Mutating a minibinder against 6,7-dimethyl-8-ribityllumazine synthase

The target is bacterial 6,7-dimethyl-8-ribityllumazine synthase.

Target sequence: MSTDSPTTPTSRPWSPTVVEALLDGTGMRIGIVCGRFNDLVTERLLAGAEGGLRRHGVDGDDVTVVWVPGGYEIPLVARRLAASGGCDAVIALGAVIRGATGHYDQVANQVAAGLQRASMDTDVPVVFGVLTVESIEQALERAGTKAGNKGEEAAVTAIEMVDVLRRLPGPSA

Starting binder: QKYQFKNEKEKIRVLLEMAEELKEELKGIDDIREALKIGYAYGKKRFDEEDAKDFLIAFQLLLQQ

Co-folded model of the target and the binder:
Amino acid sequence: MSTDSPTTPTSRPWSPTVVEALLDGTGMRIGIVCGRFNDLVTERLLAGAEGGLRRHGVDGDDVTVVWVPGGYEIPLVARRLAASGGCDAVIALGAVIRGATGHYDQVANQVAAGLQRASMDTDVPVVFGVLTVESIEQALERAGTKAGNKGEEAAVTAIEMVDVLRRLPGPSA
Amino acid sequence: QKYQFKNEKEKIRVLLEMAEELKEELKGIDDIREALKIGYAYGKKRFDEEDAKDFLIAFQLLLQQ
């Protein structure tokens, strides 16, 4: 009887399942770990992160902020918060700036690796919001001088990751 | 009279130049906390509130290098 035209392919689309987060932080519990070494920069990053969380619906009563002496201490506390069952995500904030000391690469790499391990070990997002920059000029550009704020970006990333994981099958489902 | 900046790039450049100059003027002061008190007063006198905060950040970072 009637058939489809042979001049065009079947119009049935190839339609993968797309998982895409909503940036709605309502009900999320967020831990923030701040390194005190460059505390004025880190305070600016924290203000950015707090603003980002607030703008996306995270209740301030659901946010825990922990200050530690420096970058080396950040991964331990981040892991403790992530493993506690009390945080849906953790944000790490701090600043490591290449300078006169020879320790920049060691601190930056150790913090990044420790945070990634904390996240993978706990199945909880642990967001790397630590500035690792080559100069003071770069730090100022990334810490809320209107060119952007890495703390705010980290807050948005945390919310997005919590929602993405909640939409995936997994141990936390 | 407070400094005004055309854009963020100029602001950062000027703040760093002024912070470097202040650090050199304070070369004989070994106590970072005393230097930061001077930097706070210096910035408050020359910049509006938000720019003064950015100046103090630049100055602290420079001192801690």

All structures here, and all verdicts on whether a mutation strengthens, weakens or maintains binding, are computed rather than measured.

The first mutant has aspartate in place of Ile57, a residue in the binder's third helix that rests against the target's Leu40, Val41, Arg44 and Leu140. It is predicted to bind worse than the starting design, which remains the running best. No reliable bound position emerges. A carboxylate probably suits this mostly greasy patch poorly, even with an arginine nearby.

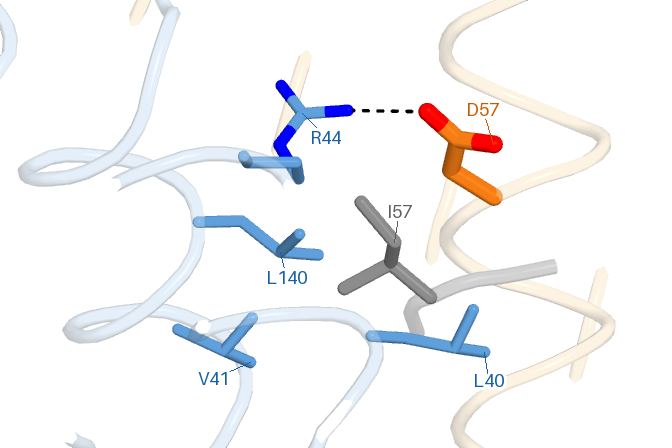
Aspartate (orange) in place of Ile57 (gray), with target Leu40, Val41, Arg44 and Leu140 (blue). In every panel, a dashed line is a polar contact in that particular model; the text counts only contacts that most of the models share.

Next comes lysine in place of the neighbouring Ala58, which only grazes target Ile136 and Leu140. The predicted effect is strongly negative, and the binder cannot be placed with confidence. There is likely little room for a long, charged side chain beside those hydrophobic residues.

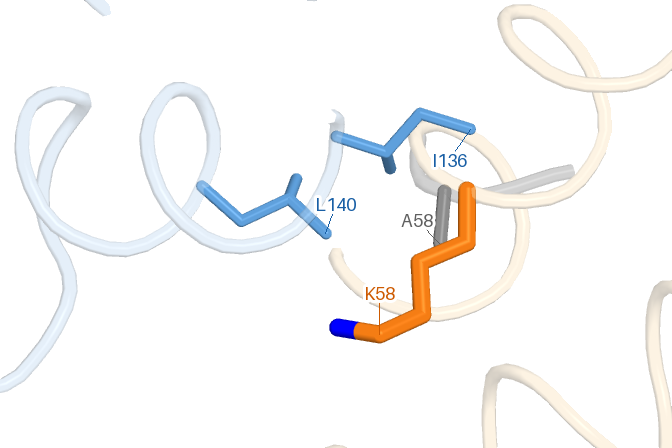
Lysine in place of Ala58, with target Ile136 and Leu140.

In the binder's first helix, tyrosine goes in place of Leu16, which lies against target Ile136, Glu137 and Leu140. The modelled interaction gets much weaker. The complex is too uncertain to show new contacts, but the ring may be too bulky for this spot.

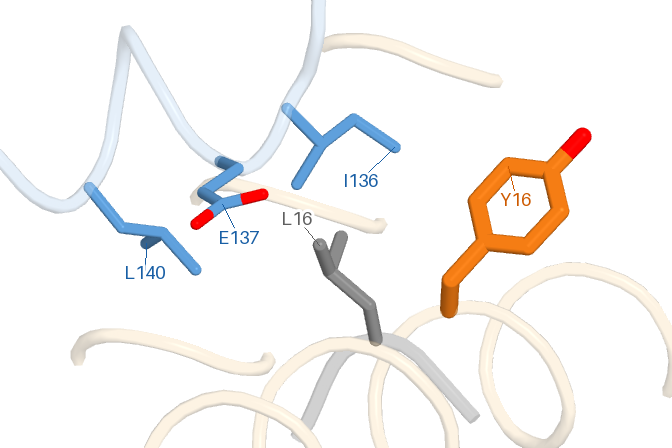
Tyrosine in place of Leu16, with target Ile136, Glu137 and Leu140.

Aspartate in place of Glu50 shortens a third-helix side chain that just brushes target Arg44. This is predicted to be tolerated, without a gain, and is not carried forward. Asp50 keeps the charge and the glancing contact, which may be why little changes, although binder Gln64 loses its hydrogen bond to the backbone of target Phe37.

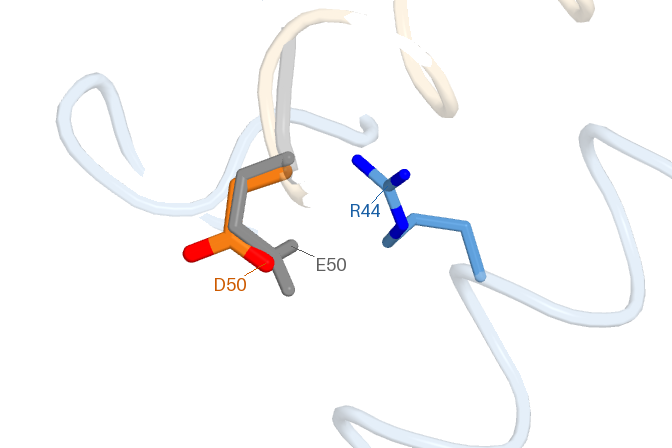
Aspartate in place of Glu50, with target Arg44.

Another mutant puts tyrosine in place of Ala58, the small binder residue at the edge of target Ile136 and Leu140. It is predicted to be very damaging and gives no dependable bound model. Since an uncharged ring fares as lysine does, size looks like the shared problem.

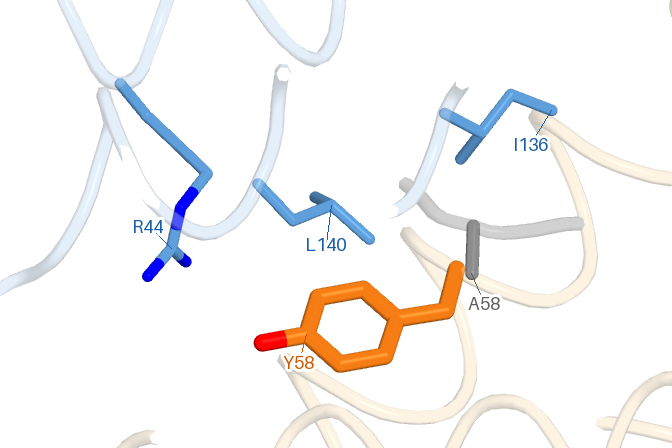
Tyrosine in place of Ala58, with target Arg44, Ile136 and Leu140.

Near the end of the third helix, asparagine goes in place of Gln64, which hydrogen bonds to the backbone of target Phe37. The modelled interaction gets stronger, and this mutant becomes the running best. Asn64 keeps that bond, nestles against Phe37 and adds a hydrogen bond to target Asn38, which binder Gln60 now touches too. The shorter side chain seems to hold its amide at a better distance from this target loop.

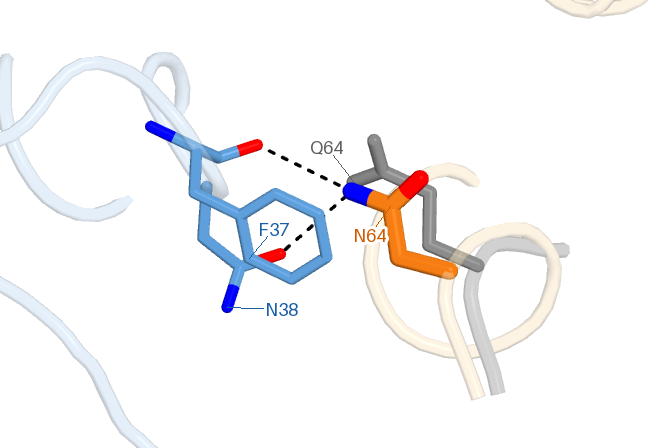
Asparagine in place of Gln64, with target Phe37 and Asn38.

With Asn64 carried forward, the next mutation is leucine in place of Ile57, amid target Leu40, Val41, Arg44 and Leu140. The mutant is predicted to bind far worse, and its placement is uncertain. Leucine matches isoleucine in size and is similarly greasy, so the patch appears to care about shape, including where the side chain branches.

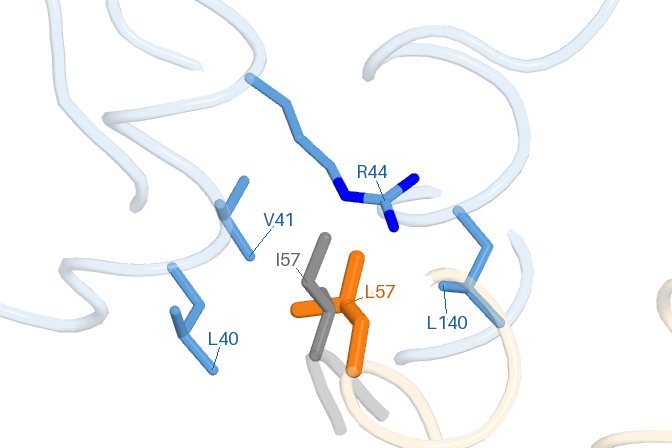
Leucine in place of Ile57, with target Leu40, Val41, Arg44 and Leu140.

Tyrosine in place of Leu56 changes a third-helix residue that leans on target Leu40. Here the predicted effect is negative. Tyr56 still reaches Leu40, and binder Leu16 gains contact with target Leu140. However, binder Ile57 loses target Val41, while binder Gln60 loses its contact with target Asn38 and its hydrogen bond to target Asp39. The larger ring may nudge the helix out of its seat.

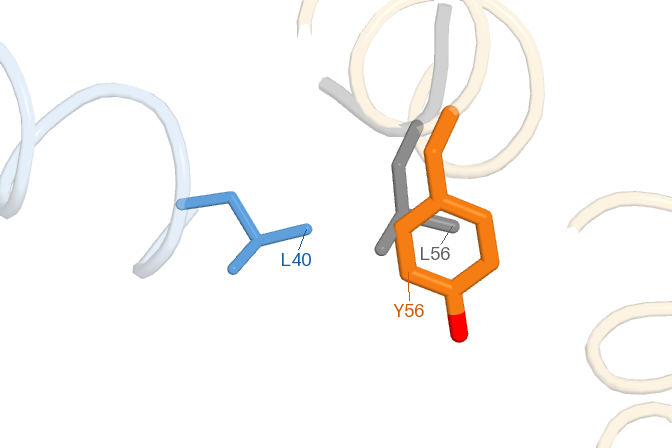
Tyrosine in place of Leu56, with target Leu40.

A turn further along the helix, tyrosine goes in place of Gln60. The glutamine touches target Asn38 and Leu40 and hydrogen bonds to target Asp39 and the Leu40 backbone. The modelled interaction becomes far weaker, with no trustworthy arrangement of the two chains. A rigid ring probably cannot reproduce the amide's bonds in the same space.

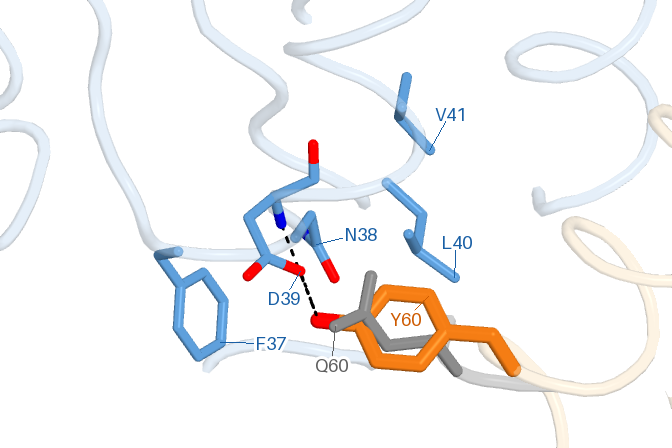
Tyrosine in place of Gln60, with target Phe37, Asn38, Asp39, Leu40 and Val41.

Methionine in place of Gln60 keeps roughly the same length without the amide that bonds to target Asp39 and Leu40. This too is predicted to be very damaging, and the bound structure is again unresolved. Taken with the tyrosine result, it suggests that the hydrogen bonds matter and that filling the space is not enough.

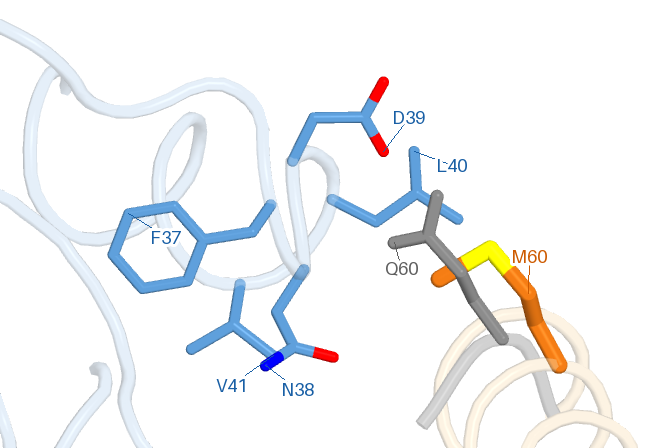
Methionine in place of Gln60, with target Phe37, Asn38, Asp39, Leu40 and Val41.

Next is phenylalanine in place of Leu61, a third-helix residue that contacts target Asn38 and Ile136 in the running best. The mutant is predicted to bind much worse. Phe61 keeps both partners and also reaches target Val41, Ile97 and Ala139, so the contacts alone do not explain the result. Crowding is one possibility.

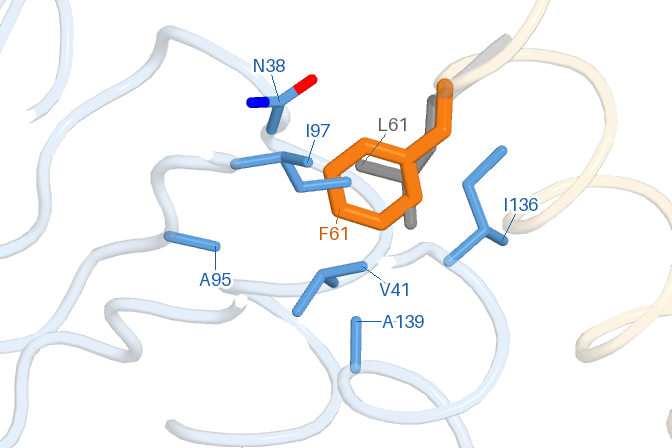
Phenylalanine in place of Leu61, with target Asn38, Val41, Ala95, Ile97, Ile136 and Ala139.

Back in the first helix, valine goes in place of Leu16, which currently meets target Ile136 and Glu137. The mutation is predicted to be advantageous and joins Asn64 in the running best. Val16 touches only Glu137 in this model, so no new contact accounts for the gain. Given the result with tyrosine here, a compact side chain may let the helix settle more comfortably.

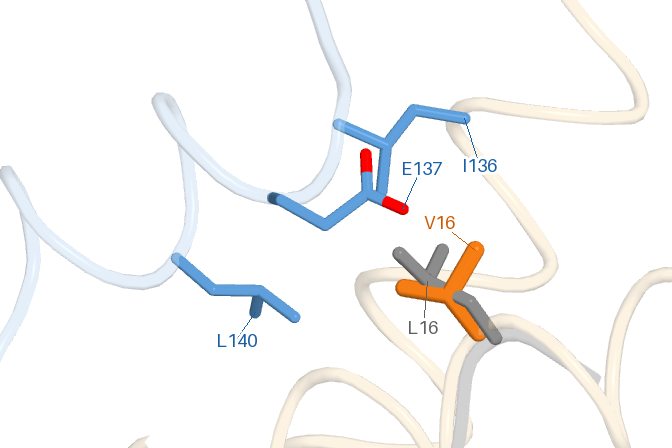
Valine in place of Leu16, with target Ile136, Glu137 and Leu140.

Threonine in place of Ala58 is a modest enlargement where the binder skims target Ile136 and Leu140. The modelled interaction gets weaker, even though Thr58 makes fuller contact with Ile136. The penalty is milder than with lysine or tyrosine, which fits a tight space best suited to alanine.

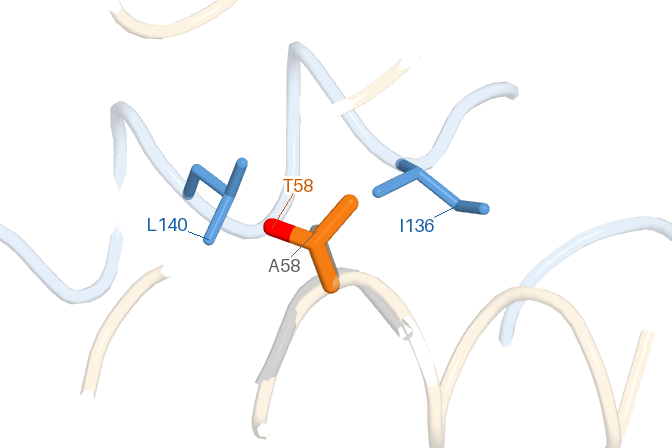
Threonine in place of Ala58, with target Ile136 and Leu140.

The following mutant has asparagine in place of Leu61, which now sits against target Asn38, Ile97 and Ile136. The predicted effect is large and negative, and no convincing complex forms in the model. Asparagine is close to leucine in size, so the likely cost is putting a polar amide between the target's isoleucines.

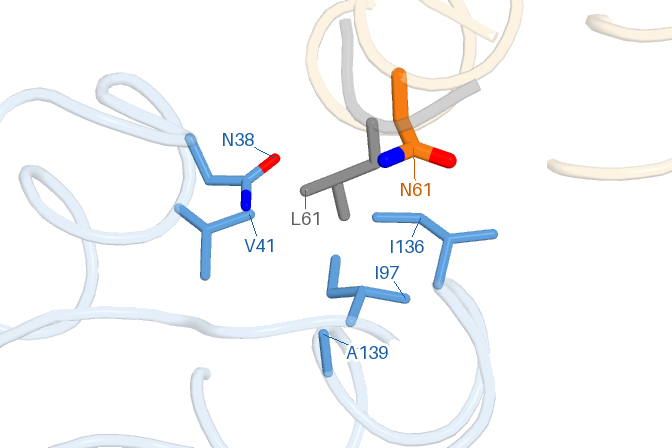
Asparagine in place of Leu61, with target Asn38, Val41, Ile97, Ile136 and Ala139.

Alanine in place of Leu62 trims a third-helix side chain that presses on target Ile136. This mutant is predicted to bind better and becomes the running best. Ala62 hardly reaches Ile136, so added contact is not the explanation. Removing bulk perhaps eases the fit around that residue, which binder positions 16, 58 and 61 also approach.

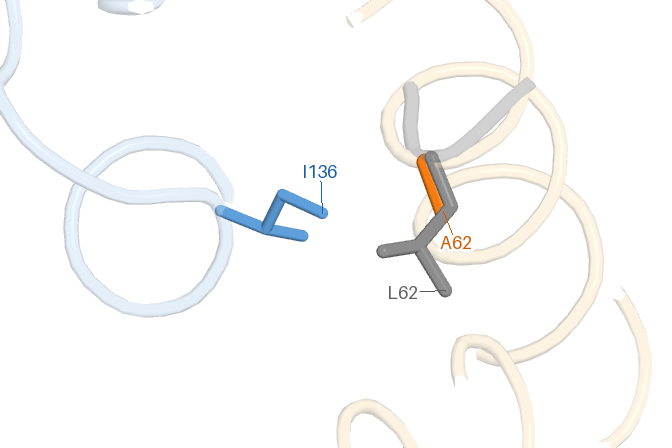
Alanine in place of Leu62, with target Ile136.

On that background, alanine in place of Leu61 trims the neighbour that touches target Asn38, Ile97 and Ile136. The mutation is predicted to be damaging. Ala61 retains only Ile136, and binder Asn64 loses its bond to the target's Phe37 backbone. Binder Asp54 and Ile57 pick up target Leu140 and Arg44 respectively, but this apparently does not make up for an underfilled hydrophobic site.

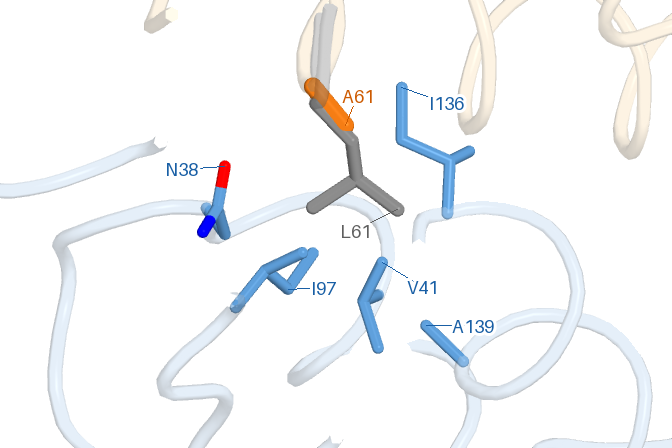
Alanine in place of Leu61, with target Asn38, Val41, Ile97, Ile136 and Ala139.

Arginine in place of Lys27 alters a binder loop residue with no lasting contact with the target. Predicted binding is essentially unchanged, and the running best keeps lysine. Arg27 makes no consistent contact either, so a neutral result is plausible for a swap that preserves charge.

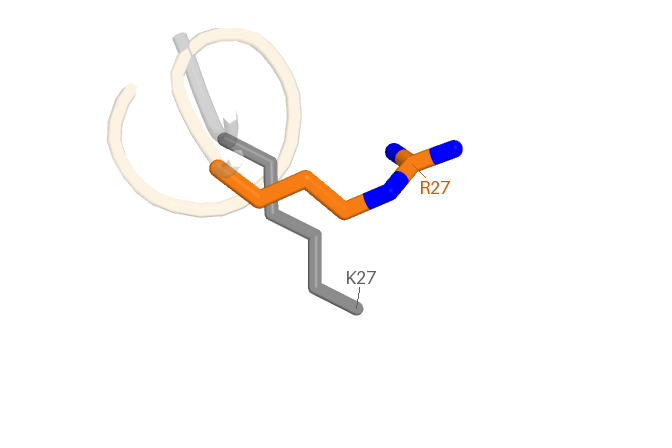
Arginine in place of Lys27, with no target residue near enough to draw.

The best design overall combines Val16, Ala62 and Asn64. It is predicted to bind far better than the starting design, and its interface is modelled with confidence.

Final binder: QKYQFKNEKEKIRVLVEMAEELKEELKGIDDIREALKIGYAYGKKRFDEEDAKDFLIAFQLALNQ

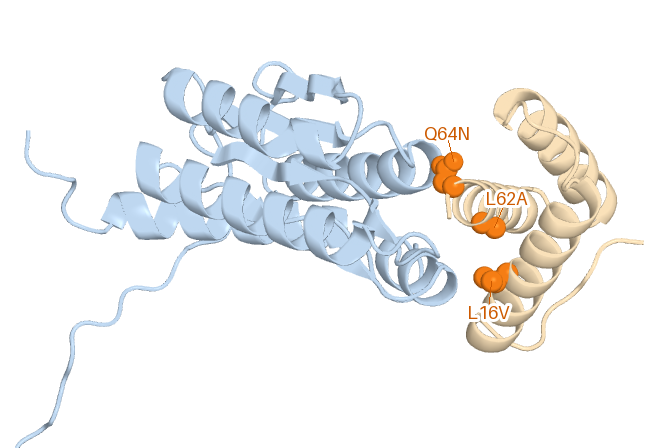
The whole final complex, with the target in pale blue, the binder in pale orange and the mutated side chains as orange spheres.

For this target, the predictions favor an interface carried by the binder's third helix, with a closely fitted hydrophobic centre. Position 57 prefers isoleucine against target Leu40, Val41 and Leu140, and even leucine is a poor substitute. Position 61 prefers leucine against target Asn38, Ile97 and Ile136, ahead of the larger, smaller and polar alternatives tried. Beside this centre, the predictions favor amides that hydrogen bond to the target's stretch from Phe37 to Leu40: glutamine at 60 and asparagine at 64.

Around target Ile136, compact side chains do best in the models, namely valine at binder position 16 and alanine at 58 and 62. Leucine is favored over tyrosine at 56. The final model also has a salt bridge from binder Asp54 to target Arg44, binder Ile12 against target Glu137, Leu140 and Glu141, and a hydrogen bond from binder Gln65 to the target's Arg98 backbone, though no mutant tests these. The predictions argue against aromatic rings at 16, 56, 58, 60 and 61, against charged or polar groups in the hydrophobic centre, and against assuming that more contacts mean a better fit.